# Side-chain changes in a nanobody modelled against tungsten formylmethanofuran dehydrogenase

## The starting design

The starting design was a nanobody directed at a tungsten formylmethanofuran dehydrogenase sequence, possibly a single domain, from an unclassified Planctomycetota organism.

Target: MARVSIAVGLCKGCELCIPFCPHDSLTMSRHLNEHGLPTVYFKEDHPCSGCKYCAVMCPEAAIEIFK

Starting nanobody: QVQLQESGGGLVMTGGSLRLSCAVSGRIDDHWIMAWFRQAPGKEREFVSGMILINGRSYSADSVKDRFTISRDKTKNTVYLQMNSLKPEDTAVYYCAAVDVSDVDYRPTGFYFAYWGQGTQVTVSS

In silico complex, binder last:
Amino acid sequence: MARVSIAVGLCKGCELCIPFCPHDSLTMSRHLNEHGLPTVYFKEDHPCSGCKYCAVMCPEAAIEIFK
Amino acid sequence: QVQLQESGGGLVMTGGSLRLSCAVSGRIDDHWIMAWFRQAPGKEREFVSGMILINGRSYSADSVKDRFTISRDKTKNTVYLQMNSLKPEDTAVYYCAAVDVSDVDYRPTGFYFAYWGQGTQVTVSS
């Protein structure tokens, strides 16, 4: 099962990755990062197929996929 | 190899409509994402609309989400951007972009679209 890691210090909260997850496994965090920006996180208990669509859409390169 | 060629741009009055076409030369498979970006003078290039080809899932940026629609004609190997209710702030060069996600590393470096068209100008006048 693949998983997603989000570098919260790089994420600027643009939300482009969210609609491109085919499993709807990404959402905005209520927590702000060290720069005061809301960030994306992977929903608990949601699947990840390792498709990399979210990573491609992140302009900050904040998303890494692990198999 | 894949090449992208945009067409359909032009001058249109506020409230008007245009349909942009992106003709794809070469083979694309279901693991691809196709997208439209735009760049207005003095501004950074911005995402407009995109589509995952395997299931047709699409998304348009909030600034255009009720007015612009991306679609695909698989038989013509062409992707479209239908632009309705155009406003002067939509004036920009519009680019078609594509990527084979199966070729992407597990940590890509920014918007990782490998293929880009030359762009087509859209000008919306009042």

All structures and effects reported here came from computational prediction, and none was measured. Residues are numbered sequentially along each chain, without an antibody numbering scheme.

The nanobody covered a largely hydrophobic, helical surface. Its Ile33 (CDR1) and Ile52 (CDR2) lay against target Phe20 and Tyr53, framework Phe47 rested on Leu16, Phe20 and Met57, and Arg57 (CDR2) formed a salt bridge with Asp24. CDR3 ran across the target from Lys52 to Pro59 and reached the strand carrying Glu64 and Ile65. Each round altered the baseline, meaning the best design up to that point.

## Round 1: Y106N

With Y106N in CDR3, the binder was predicted to perform about like the baseline. Tyr106 had packed against target Lys52, Ile65 and Lys67. Asparagine kept only Ile65, including the hydrogen bond between the two backbones, and binder Val101 lost its backbone hydrogen bond to Lys52. The ring therefore seemed dispensable, but the change was not adopted.

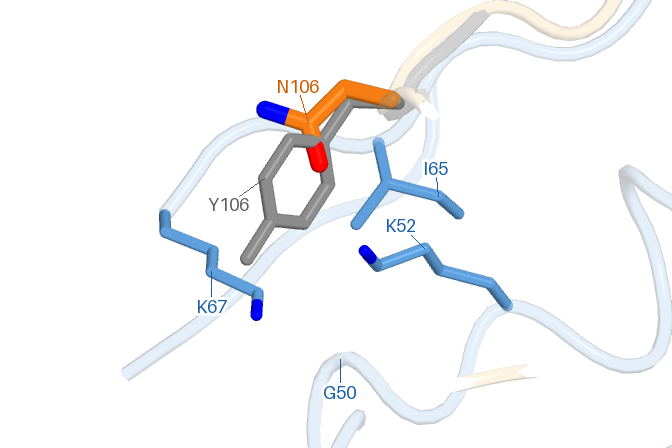
Y106N beside target Lys52, Ile65 and Lys67, with the old side chain in gray, the new one in orange and target residues in blue. In every panel, a dashed line is a polar contact in that particular model; the text counts only contacts that most of the models share.

## Round 2: F111L

In the computational screen, F111L in CDR3 left predicted binding essentially unchanged. Phe111 had rested on target Leu16, Met57 and Pro59, whereas the smaller leucine only grazed Val56, and binder Pro108 came away from Ala55. The contacts did not explain why these losses cost so little. The baseline stood.

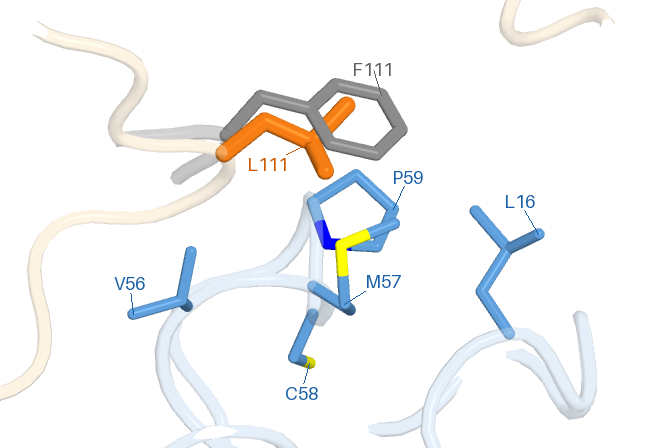
F111L near target Leu16, Val56, Met57 and Pro59.

## Round 3: V101M and G110M

The variant carrying V101M and G110M, both in CDR3, was expected to bind less tightly than the baseline and was dropped. Val101 had fitted against target Lys52, Tyr53 and Val56, while Gly110 skirted Val56, Cys58, Pro59 and Ala61. The variant could not be placed reliably. Either methionine might have crowded the interface.

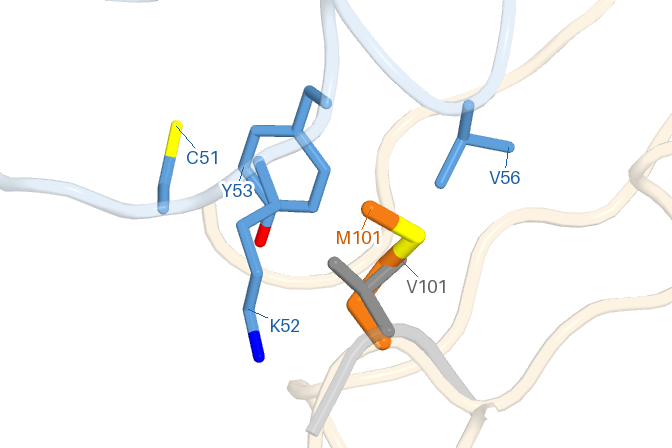
V101M, overlaid on the earlier design's pose, with target Lys52, Tyr53 and Val56.

## Round 4: V99L, F111L and F113Y

Assessed together, the CDR3 changes V99L, F111L and F113Y underperformed the baseline in prediction and were discarded. Val99 had lightly touched target Val56, and Phe111 and Phe113 had both lain on Met57. No dependable binding arrangement emerged. Since F111L alone had been tolerated, suspicion fell on the added bulk at 99, the new hydroxyl at 113, or the combination.

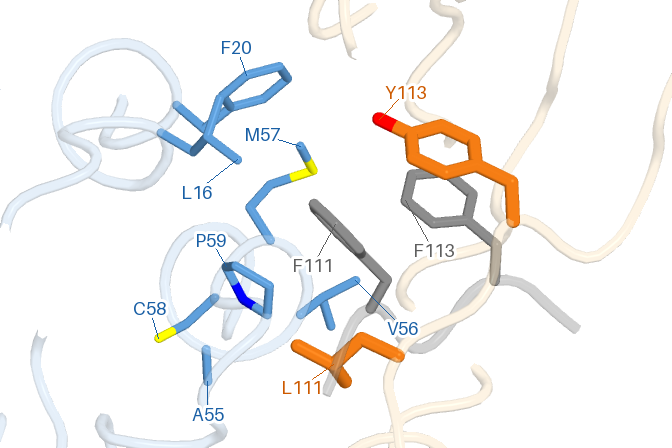
F111L and F113Y near target Leu16, Phe20, Val56, Met57 and Pro59.

## Round 5: Y59I, T109R and F111L

Combining Y59I in CDR2 with T109R and F111L in CDR3 was predicted to strengthen binding, and this variant became the baseline. Ile59 kept the tyrosine's contacts with target Pro19 and Phe20 and added Leu16, a suitable setting for an aliphatic side chain. Leu111 gave up Leu16 but stayed on Met57 and Pro59 and formed a backbone hydrogen bond with Val56. Arg109 found no stable partner, where threonine had brushed Ala61.

Elsewhere, binder Asp30 and Ile54 engaged Tyr53 and Arg107 bonded to the Ala61 backbone, while Phe47 left Phe20 and Val101 lost packing on Lys52 and Val56. The interface appeared to have resettled, and no single change could be credited.

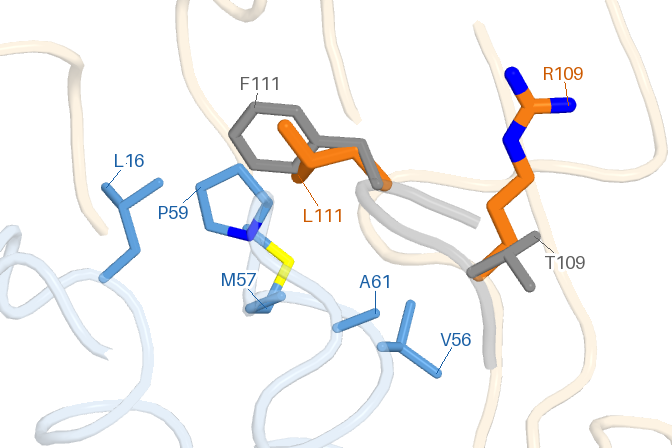
F111L and T109R with target Leu16, Val56, Met57, Pro59 and Ala61.

## Round 6: R109V

The R109V variant was expected to hold the target less tightly and was not kept. Although Arg109 had no lasting target contact and valine merely approached Ala61, their neighbours shifted. Binder Arg107 lost its hydrogen bond to Ala61 and its packing on Glu64, Pro108 moved from Ala55 to Ala61 and Ile63, and Val101 regained Val56. Position 109 probably acted indirectly, through the shape of CDR3.

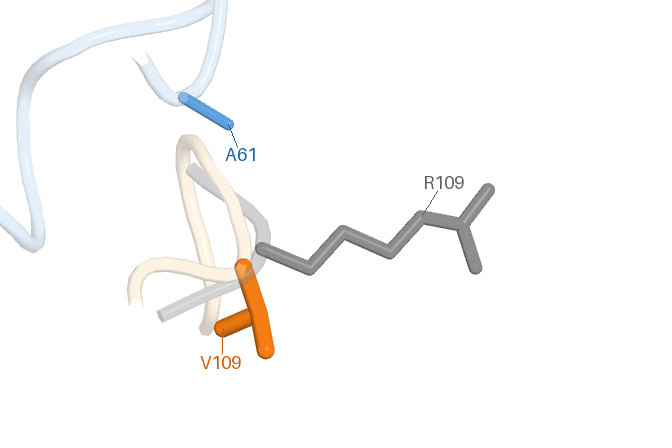
R109V beside target Ala61.

## Round 7: V101L

With V101L, the binder fell far below the baseline in prediction, and valine was retained. Val101 had packed on target Tyr53 and hydrogen-bonded through its backbone to Lys52, but the leucine variant yielded no trustworthy pose. This single change suggested a site with little room for a longer side chain, consistent with round 3.

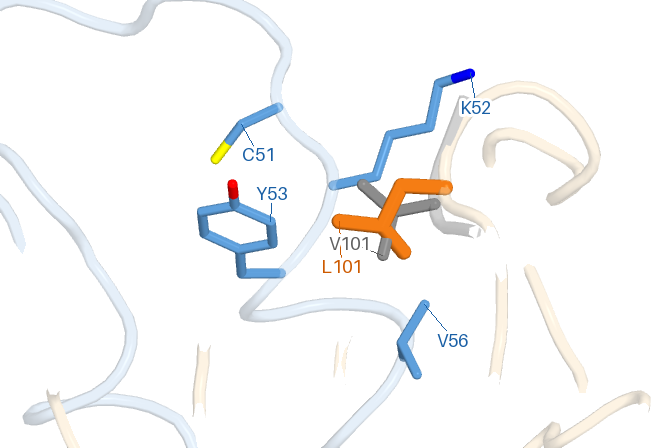
V101L with target Cys51, Lys52, Tyr53 and Val56.

## Round 8: I52N and Y106N

The screen predicted stronger binding for I52N in CDR2 together with Y106N, and both were carried forward. Asn52 preserved the isoleucine's packing on target Phe20 and Tyr53 and added a hydrogen bond to the Phe20 backbone. Asn106 again kept Ile65 while releasing Lys52 and Lys67, and binder Val101 lost its bond to Lys52 but packed on Val56. The amide at 52 was the likelier source of the gain, although Y106N had been tested alone only on an earlier baseline.

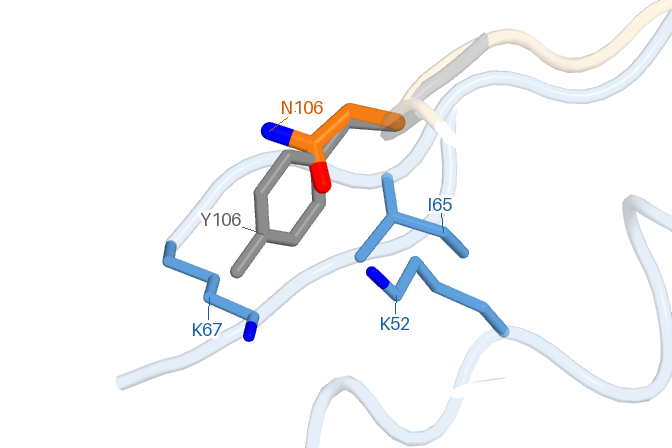
Y106N with target Lys52, Ile65 and Lys67.

## Round 9: G50N, I54V and G110R

A variant with G50N and I54V in CDR2 and G110R in CDR3 was expected to bind far less tightly and was abandoned. Gly50 had sat close to target Phe20, Ile54 on Tyr53, and Gly110 alongside Val56, Cys58, Pro59 and Ala61. The complex could not be modelled with confidence. Side chains at the glycine positions may have been obstructive, though shortening residue 54 could also have contributed.

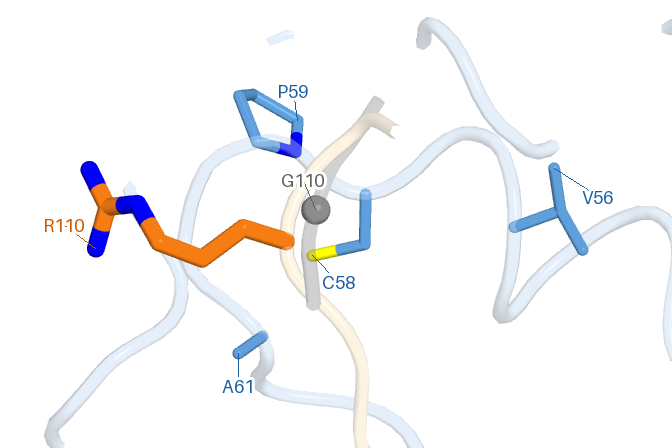
G110R near target Val56, Cys58, Pro59 and Ala61.

## Round 10: V104L

When V104L in CDR3 was assessed, the modelled binder underperformed the baseline, which stayed in place. Leucine kept the backbone hydrogen bond to target Lys52 but lost valine's packing on Val56, and binder Arg57 lost a bond to the Cys21 backbone. Valine's compact branching apparently suited this surface better than extra length.

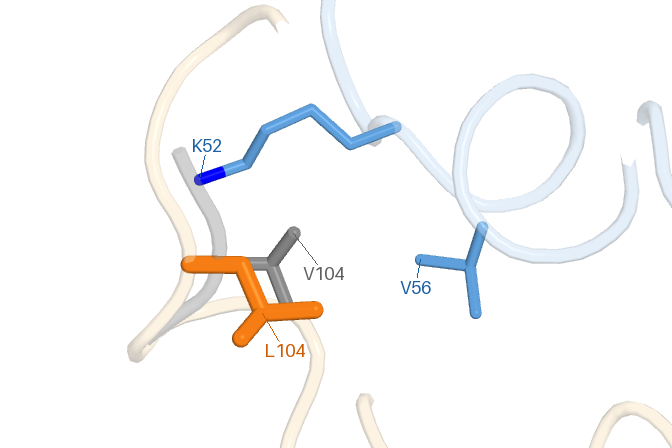
V104L with target Lys52 and Val56.

## Round 11: M51L, V101Y and P108Y

M51L in CDR2, with V101Y and P108Y in CDR3, was predicted to weaken binding greatly, and none was kept. Met51 had scarcely met target Phe20, whereas Val101 had packed on Lys52, Tyr53 and Val56, and Pro108 on Ala55 and Val56. No reliable pose was found. A large ring at 101 fitted the earlier pattern of crowding, but replacing the rigid proline might also have disturbed the loop.

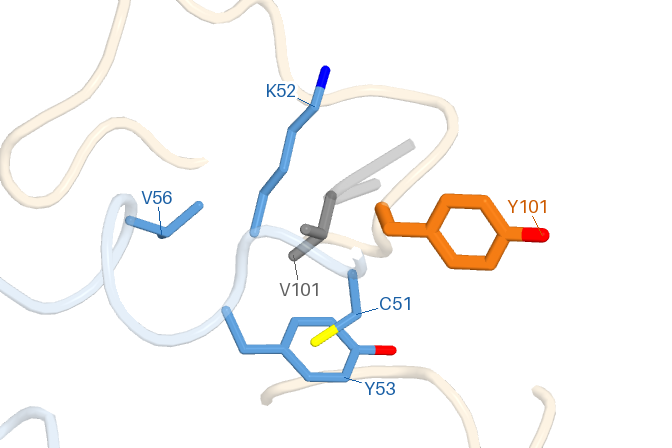
V101Y with target Lys52, Tyr53 and Val56.

## Round 12: I59D and R109Y

The I59D and R109Y variant was expected to bind much more weakly and was set aside. Its position on the target was uncertain. Ile59 had covered target Leu16, Pro19 and Phe20, where burying a carboxylate would probably be costly. Arg109 had lacked a steady partner, but round 6 suggested that its replacement could matter too.

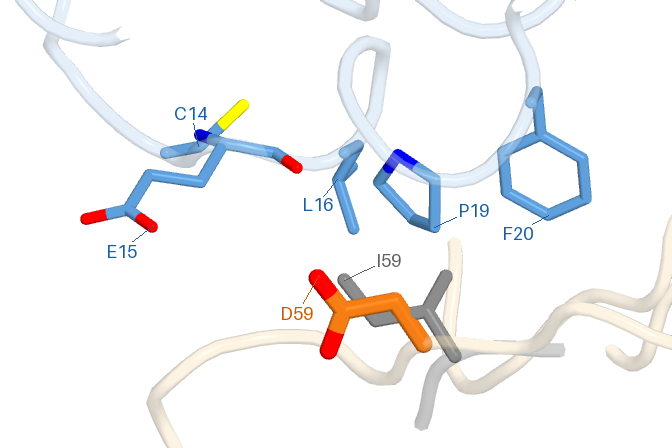
I59D near target Glu15, Leu16, Pro19 and Phe20.

## Round 13: I54L

With I54L in CDR2, the binder outperformed the baseline in prediction and replaced it. Isoleucine had packed on target Tyr53 alone, while leucine also reached Pro22. Moving the branch point outward apparently let a side chain of the same size span both rings.

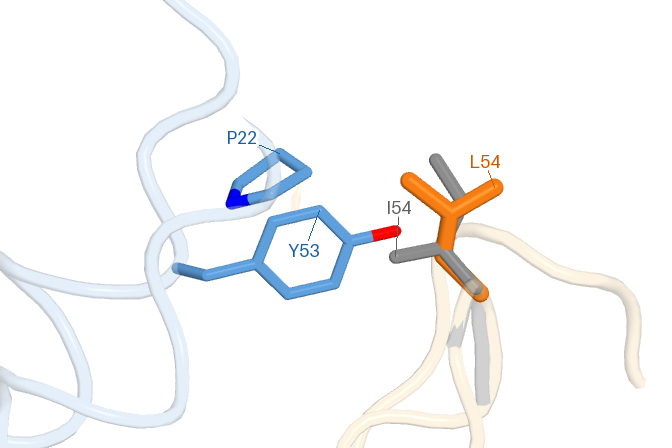
I54L with target Pro22 and Tyr53.

## Round 14: N52Q and L111I

In the screen, N52Q with L111I sharply weakened predicted binding, and both were rejected. Gln52 reproduced the asparagine's contacts with target Phe20 and Tyr53. Ile111 stayed on Met57 and Pro59 but lost the backbone hydrogen bond to Val56. Binder Arg57 traded packing on Pro19 for a bond to its backbone, while Ile59 gained contact with Phe20 and Val101 with Lys52. The lost bond may have mattered, but these modest shifts did not account for so large a fall.

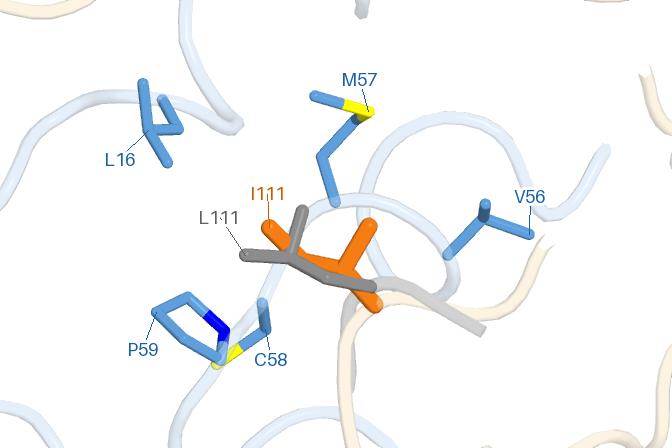
L111I with target Leu16, Val56, Met57 and Pro59.

## Round 15: D105S

The D105S variant was expected to bind about as well as the baseline and was not taken up. Both residues at this CDR3 position made only marginal contact with target Lys52, so the negative charge seemed to contribute little.

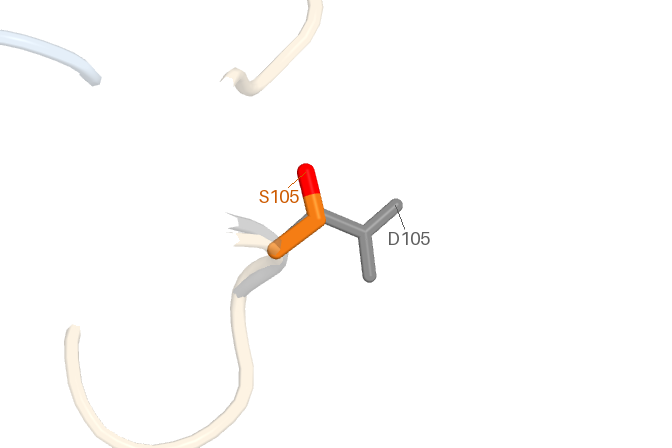
D105S, with no target residue close enough to be drawn.

## Round 16: V101I

On assessment, V101I was predicted to underperform the baseline, and valine again remained. Isoleucine kept the packing on target Tyr53 and Val56 and added Lys52. The extra contact brought no benefit, suggesting that even one more carbon strained the fit.

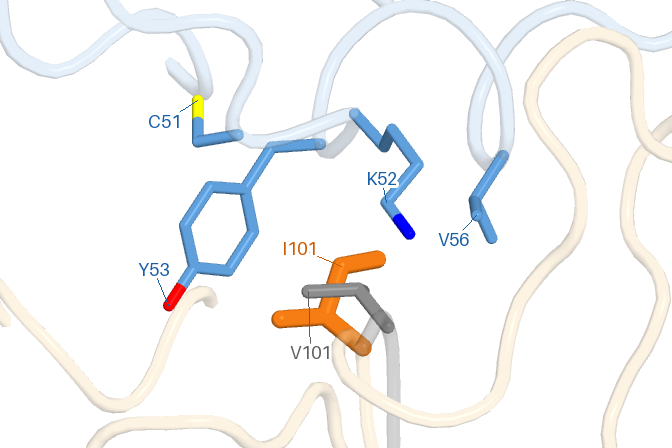
V101I with target Lys52, Tyr53 and Val56.

## Round 17: S102R

S102R in CDR3 was predicted to strengthen binding and was adopted. Arginine, like serine, hardly touched target Lys52, but neighbouring binder Val101 recovered its backbone hydrogen bond to that residue. An effect on loop conformation was plausible, although that bond had been lost in earlier rounds without evident penalty.

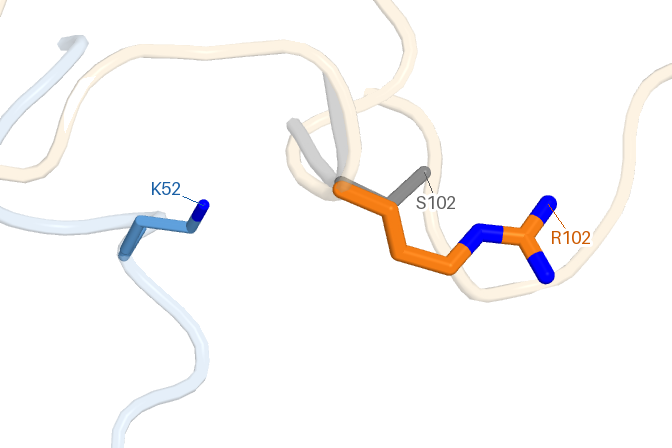
S102R beside target Lys52.

## The final design

The best design overall carried I52N, I54L, Y59I, S102R, Y106N, T109R and F111L. It was predicted to bind far better than the starting nanobody, with a confidently modelled interface.

Final nanobody: QVQLQESGGGLVMTGGSLRLSCAVSGRIDDHWIMAWFRQAPGKEREFVSGMNLLNGRSISADSVKDRFTISRDKTKNTVYLQMNSLKPEDTAVYYCAAVDVRDVDNRPRGLYFAYWGQGTQVTVSS

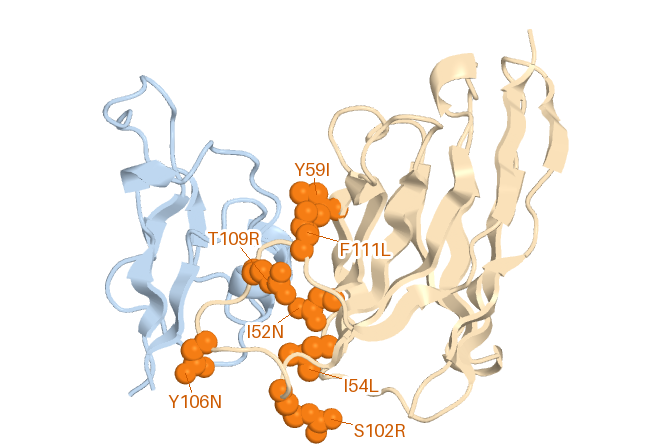
The final complex, with the target in pale blue, the binder in pale orange and side chains that differ from the start as orange spheres.

## What the target wants from a binder

The predictions favored close-fitting, mostly aliphatic side chains over the target's hydrophobic surface. Binder Ile59 covered Leu16 and Pro19, Leu54 spanned Pro22 and Tyr53, and Leu111 lay on Met57 and Pro59, supported by the unchanged Ile33, Phe47, Pro108 and Phe113. Valine was preferred at 101 and 104, against target Tyr53 and Val56 respectively.

Polar contacts were largely made with or through backbone atoms. Binder Asn52 offered a short amide to the Phe20 backbone, and the CDR3 main chain bonded to target Lys52, Val56 and Ile65, the last without needing a ring at 106. Binder Arg57 paired with Asp24, and Arg107 engaged Ala61 and Glu64. Arginine was also favored at 102 and 109, apparently for indirect reasons.

The predictions argued most clearly against enlarging Val101, and also against leucine at 104 and valine at 109. On the less certain evidence of combined changes, they discouraged replacing Gly50 or Gly110, placing an acid at 59, and pairing glutamine at 52 with isoleucine at 111.